# Shaping a minibinder against an Arm DNA-binding domain

A tryptophan near the end of a helix is the most distinctive residue of this site on an Arm DNA-binding domain-containing protein from Bacteroidales. The site spans that helix and neighbouring strands, and the binder is a helical miniprotein of 69 residues. All structures and binding outcomes here are computed from modelled interfaces, not measured.

Target: MRSTFKILFYINRKKIKADGKTAILCRITIDGKSTAITTGEECKSSEWNSRQGMTTDKKTNQRIGKFRELRQFGIRWLWL

Starting binder: SPKFSSFTKLLIKALIAFLKTLYRKAPKSNKGYRRMILEAKKLLEEALKNEDEEAKKEGMRIFRKVLAQ

Modelled complex:
């Protein structure tokens, strides 16, 4: 049985700053167990698309997008 | 010896975070499982600190054993 490895980006809607910004987090799920790490990026909560896991700013999306490489490593490494 | 790439450091940090979560949730009666988690975490922390490829390889090997439990 092969392992599953999933990445999800989300925002912390409980800690929105006065300027409307909040942290963008990366949830990593392996075999149904999850942990979260910070991406080090922020966005306005009004600009976050939870379905796409993206904000409106292209450079922010590019910087968080490198975290998606973890999924491809997880797939390749778990099949070794 | 070559330094770890930014991706390799990101990967190690993610695996350490995952191991912390597993340890917190692990049944305290399963001492062998808990010891494996701690060993993998220690090796990956050492690898990140020292950019030590052998510690990384061994930490990842034990991580796969943890997942197989």
């Amino acid at each position: 049985m092969r392992s599953t490895f999933k990445i999800l980006f989300y925002i912390n809607r409980k800690k929105i700053k006065a300027d409307g910004k909040t942290a963008i987090l990366c949830r990593i799920t392996i075999d149904g167990k999850s942990t979260a790490i910070t991406t080090g990026e922020e966005c306005k909560s009004s600009e976050w698309n939870s379905r796409q896991g993206m904000t409106t700013d292209k450079k922010t999306n590019q910087r968080i997008g490198k975290f998606r490489e973890l999924r491809q490593f997880g797939i390749r490494w778990l099949w070794l | 010896s070559p330094k770890f790439s930014s991706f390799t450091k990101l990967l190690i940090k993610a695996l350490i975070a995952f191991l912390k979560t597993l340890y917190r949730k692990a049944p305290k009666s399963n001492k062998g499982y808990r010891r494996m988690i701690l060993e993998a975490k220690k090796l990956l922390e050492e690898a990140l600190k020292n950019e030590d490829e052998e510690a990384k390889k061994e930490g990842m090997r034990i991580f796969r054993k943890v997942l197989a439990q």

Initially, binder helix 1 lays F7, L10 and L11 against the target helix around L70, while its A17, F18, T21 and L22 meet the target strands around K33 and T35. Binder helix 3 brings M60, F63 and R64 to the tryptophan, target W77. Mutations always refer to the binder, and each variant is built from and compared with the baseline, the best design so far.

## Helix 1 across the strands and helix

Q: Could you tell me whether L22→Y improves predicted affinity?

A: No, predicted affinity drops sharply. Binder L22 rests against target K33, whereas the tyrosine variant cannot be placed reliably. The larger ring may fit poorly beside the strand.

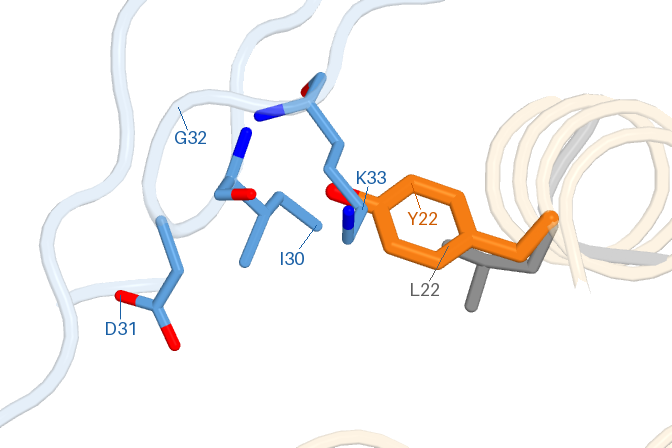
L22→Y overlaid on the baseline pose near target I30 and K33, with the old side chain gray, the new one orange and target residues blue. Throughout, dashed lines are the polar contacts of just the one model drawn; some don't hold up in repeat predictions, and the text doesn't count them.

Q: Does F7→K/L10→Y improve complementarity at the interface?

A: No, modelled binding worsens greatly. Binder K7 forms a salt bridge with target E69 but gives up the phenylalanine's contacts with L70 and F73. Binder Y10 meets target K66 instead of F67 and L70. Lost hydrophobic packing probably outweighs the charge pair, though neither mutation is isolated.

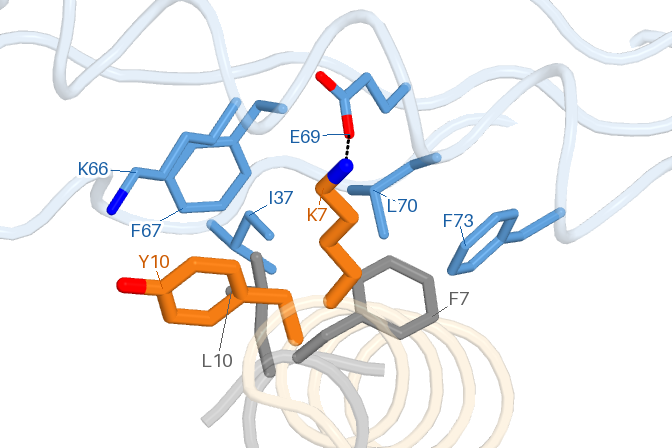
F7→K/L10→Y beside target K66, F67, E69, L70 and F73.

Q: Is the T21→S variant predicted to be the better binder?

A: No, it is predicted worse. Serine keeps the hydrogen bond to target T35, but binder A17 loses its backbone bond there and binder F63 leaves target W77, despite new packing elsewhere. Threonine's methyl group may help position the helix.

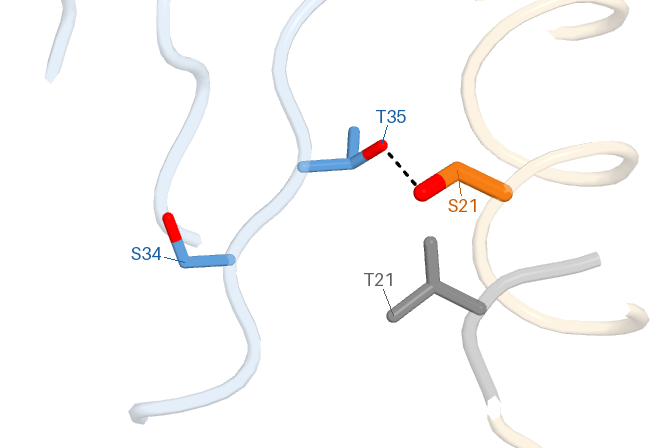
T21→S beside target S34 and T35.

Q: Should I expect S6→D/F7→K to boost binding?

A: No, expect a steep decline. Binder S6 has no consistent partner, while F7 covers target E69, L70 and F73; the variant finds no dependable placement. Both variants carrying K7 fare badly, suggesting that charge suits this position poorly, although it is not tested alone.

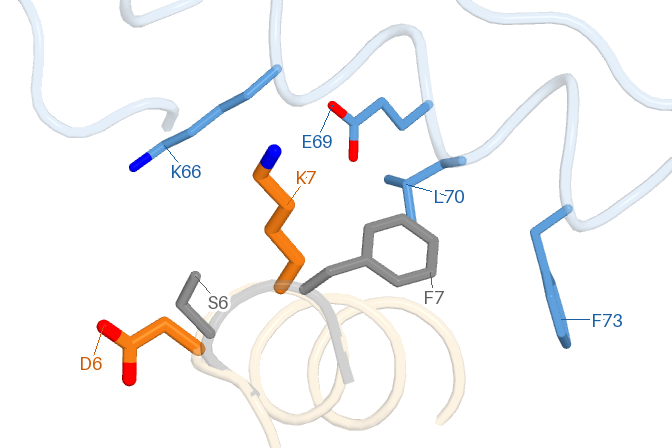
S6→D/F7→K overlaid on the baseline pose near target E69, L70 and F73.

## The target's tail and the central patch

Q: Would swapping the baseline for the R64→M variant improve our hit?

A: No, a major setback is predicted. Binder R64 lies against target W77 and hydrogen-bonds to the L80 backbone. With methionine, the binding arrangement becomes uncertain, perhaps because this side chain cannot donate such a bond.

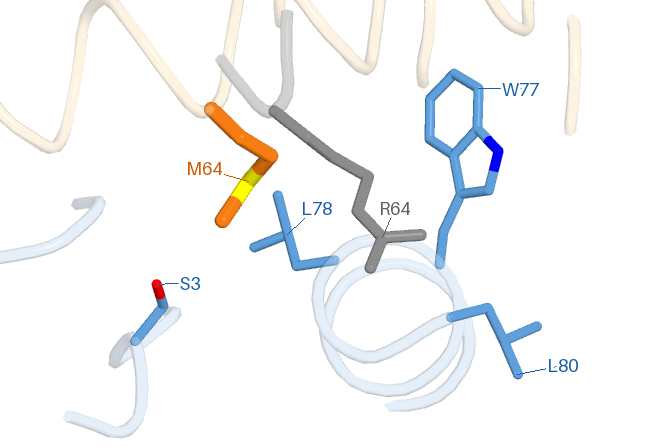
R64→M beside target W77, L78 and L80.

Q: What does A14→T/T21→Y do to affinity?

A: It lowers predicted affinity greatly. Binder A14 grazes target I28, T35, I37 and L70, and binder T21 hydrogen-bonds to T35. No convincing complex emerges once both are enlarged, and crowding at either position could be responsible.

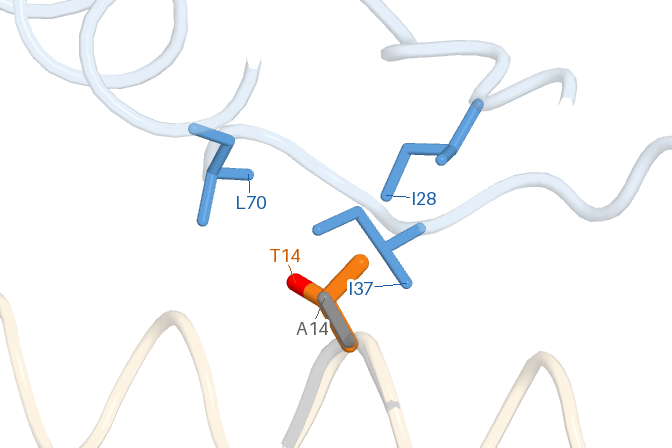
A14→T overlaid on the baseline pose near target I28, I37 and L70.

Q: Could you say whether L10→H improves affinity?

A: No, computed affinity falls steeply. Binder L10 nestles against target F67 and L70, while the histidine variant has no trustworthy fit. A polar ring is probably a poor match for these nonpolar neighbours.

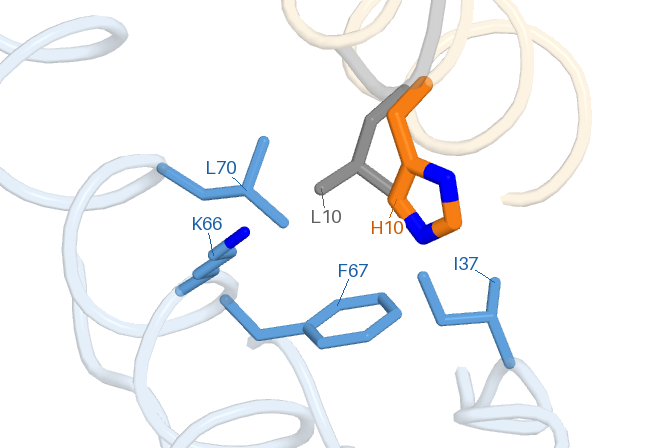
L10→H beside target I37, K66, F67 and L70.

Q: Does R64→K make the interface more complementary?

A: Yes, modelled binding improves greatly, and this variant becomes the baseline. Where arginine bonds to the backbone of target L80, lysine bonds to that of W77 and lies against both W77 and L78. Binder L15 also reaches W77. The shorter side chain may fit more snugly while keeping the charged donor that methionine lacks.

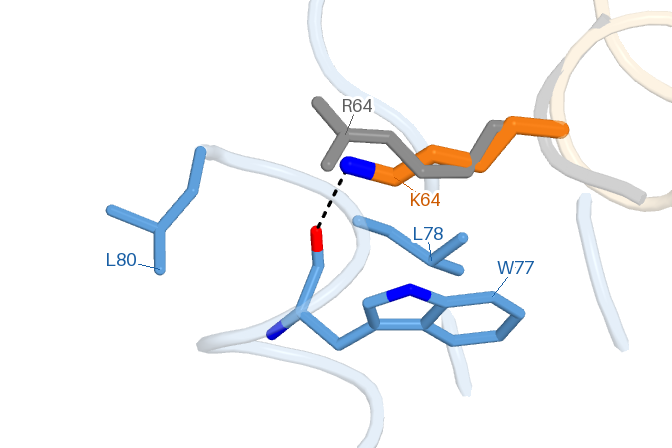
R64→K beside target W77, L78 and L80.

## Around target F73 and W77

Q: Is the F7→M/K56→M variant predicted to bind better?

A: Yes, it is predicted better, and both mutations carry forward. Binder M7 retains the contacts with target E69, L70 and F73, while binder M56 packs against W77, which K56 does not. Binder L11 gains target G74 and W77, though binder L15 and F63 lose W77. The new packing may help, but the credit cannot be divided between the mutations.

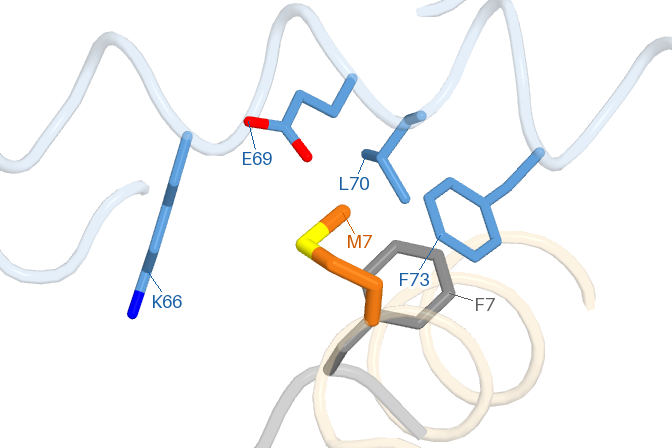
F7→M beside target E69, L70 and F73.

Q: Is K57→R likely to boost binding?

A: No, expect essentially no change, so K57 stays. Either side chain only brushes target W77, which presumably leaves little to gain by exchanging one positive residue for another.

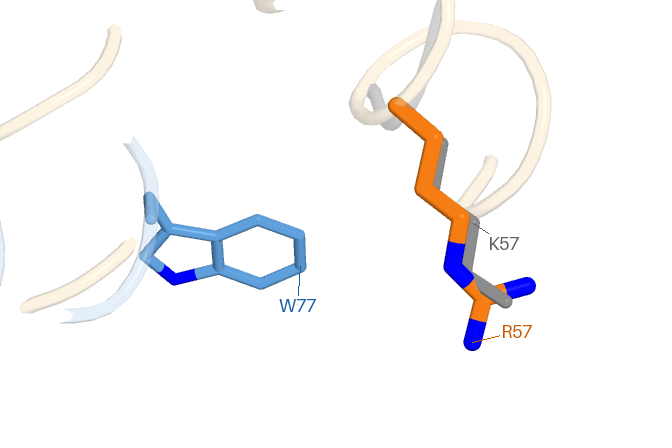
K57→R beside target W77.

Q: Would adopting the L67→R variant improve our hit?

A: No, it is predicted to be a lateral change, and leucine stays. Binder L67 touches target I30; arginine instead makes a salt bridge with D31, bonds to the L78 backbone and leans on W79. These gains may simply offset the lost nonpolar contact.

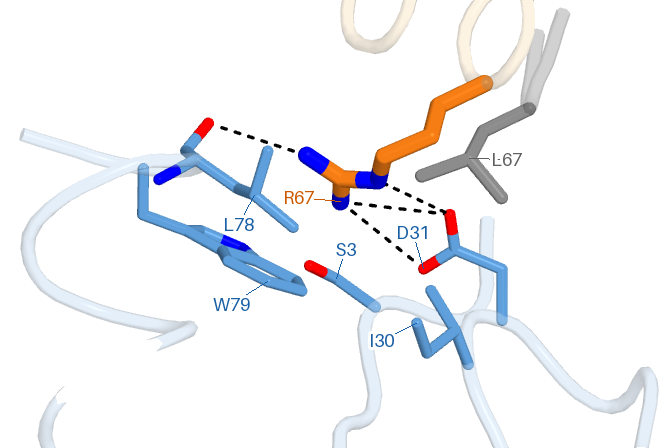
L67→R beside target I30, D31, L78 and W79.

Q: What effect does A14→H/M56→E have on affinity?

A: It lowers expected affinity sharply. Binder A14 sits near target I28, I37 and L70, and binder M56 covers W77, but the variant has no reliable bound arrangement. Histidine may crowd the central patch, glutamate may suit the tryptophan poorly, or both.

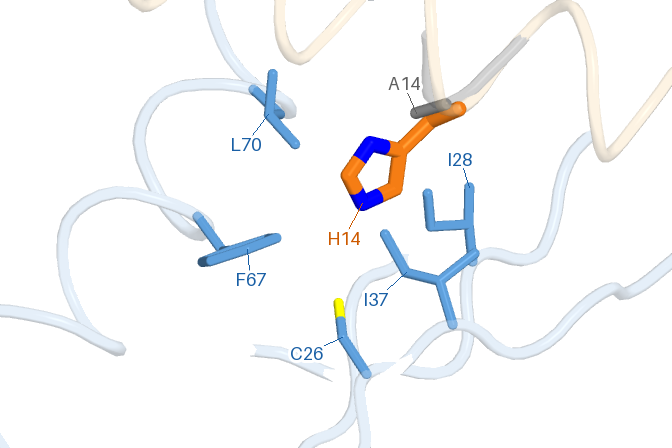
A14→H beside target I28, I37, F67 and L70.

## The strand face and the aromatic edge

Q: Can you tell me whether F18→L improves affinity?

A: Yes, predicted affinity improves, and L18 joins the baseline. Leucine touches the same target residues as phenylalanine, namely I30, K33, S34 and T35, and binder L67 gains a backbone hydrogen bond to K33. The smaller side chain may let the binder settle more comfortably on the strands.

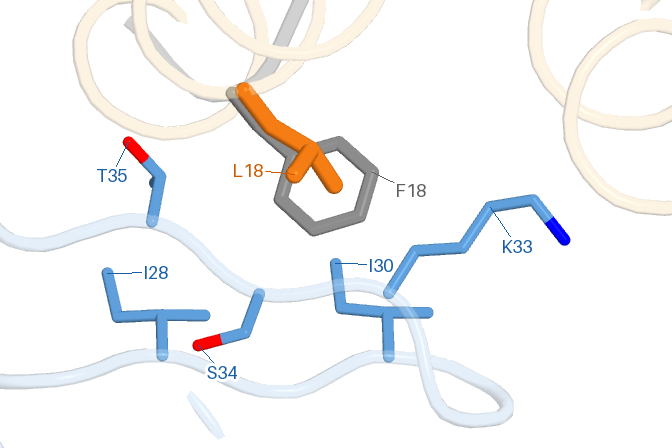
F18→L beside target I30, K33, S34 and T35.

Q: Does T8→W/L18→I improve complementarity with the target?

A: No, computed binding is far worse. Binder position 8 trades target W77 for F73, and position 18 loses target K33. Binder T21 also loses its bond to T35, and binder L11 and M56 leave W77. This variant alone cannot show which mutation causes the disturbance.

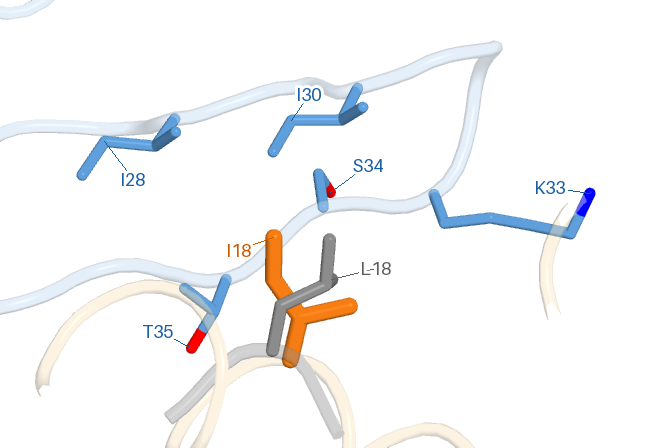
L18→I beside target I30, K33, S34 and T35.

Q: Is the variant with T8→W alone predicted to be the better binder?

A: No, it is predicted worse. Binder W8 keeps threonine's contact with target W77 and adds F73, but binder M56 loses W77 and binder F63 loses I30, possibly displaced by the added bulk. The decline is milder than with L18→I included, suggesting that isoleucine's branching near the backbone carries an additional cost.

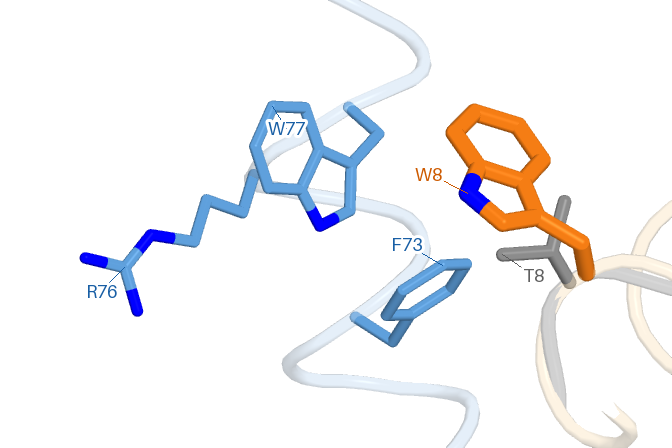
T8→W beside target F73, R76 and W77.

## Along the target helix

Q: Should I expect a boost in binding from M7→L?

A: No, expect about the same binding, so M7 remains. Both side chains lie against target E69, L70 and F73, and either seems to supply enough nonpolar surface.

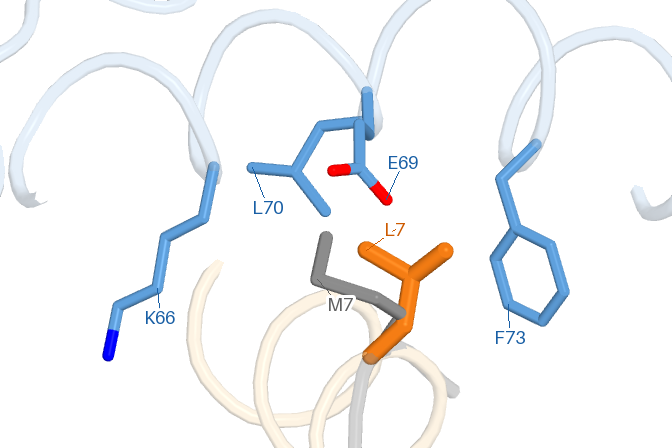
M7→L beside target E69, L70 and F73.

Q: Would replacing the baseline with the A17→T/K64→Y variant improve our hit?

A: No, the prediction is a large setback. Binder position 17 only skims the target either way. Binder K64, by now bonded to the backbone of target L78, gives way to a tyrosine that keeps the packing but not the bond. Binder L11 also loses target L70 and W77. This fits a preference for a flexible, charged donor at 64, although T17 may contribute.

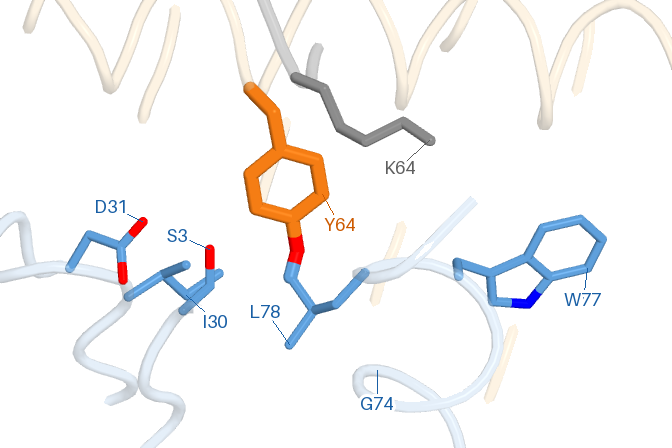
K64→Y beside target I30, W77 and L78.

Q: What does L11→R/L15→E do to affinity?

A: It lowers predicted affinity severely. Binder L11 contacts target F5, L70, F73, G74 and W77; arginine keeps only L70 and F73, adding a bond to the L70 backbone. Binder position 15 loses its faint touch on target I30. Charge in the hydrophobic centre is a likely cause, though the mutations are not separated.

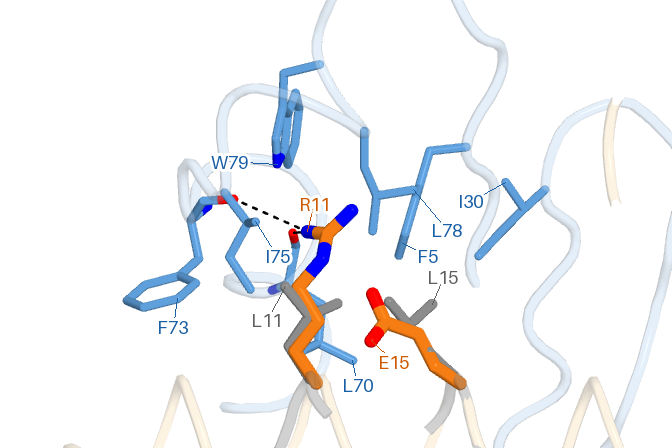
L11→R/L15→E beside target F5, I30, L70 and F73.

## The whole interface

The best design combines F7→M/F18→L/K56→M/R64→K and is predicted to bind far better than the start, with a confidently modelled interface.

Final binder: SPKFSSMTKLLIKALIALLKTLYRKAPKSNKGYRRMILEAKKLLEEALKNEDEEAMKEGMRIFKKVLAQ

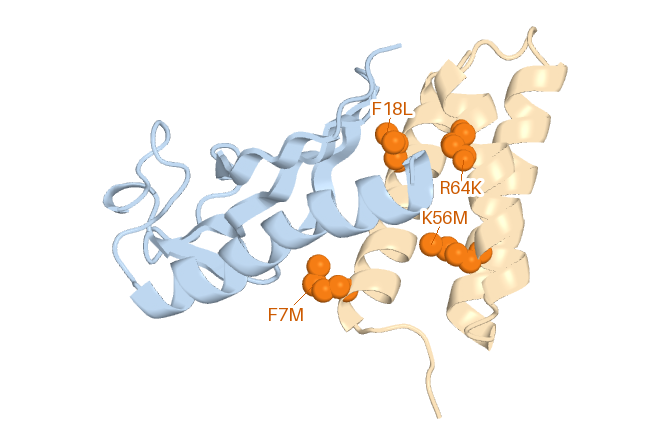
The final complex, with the target pale blue, the binder pale orange and side chains that differ from the start as orange spheres.

The predictions favor a hydrophobic face along the target helix: methionine or leucine at binder position 7, and leucines at 10 and 11 around target L70. On the strands, they favor leucine at binder 18 and 22, with threonine at 21 hydrogen-bonding to target T35.

At the target's tail, the favored design sets binder M56 and M60 against W77, with binder F63 and L67 covering nearby target I30. The clearest single gain comes from lysine at binder 64, which both packs against the tail and donates a hydrogen bond to its backbone. Binder positions 57 and 67 accept arginine without predicted benefit.

The predictions argue against tryptophan at binder 8, histidine at 10, serine at 21, tyrosine at 22 and methionine at 64. Less certainly, because the evidence comes from paired mutations, they discourage enlarging binder A14, using isoleucine at 18, or putting charge at 7, 11 or 56. Overall, they favor medium-sized nonpolar side chains in the centre and well-placed hydrogen bonds at the edges.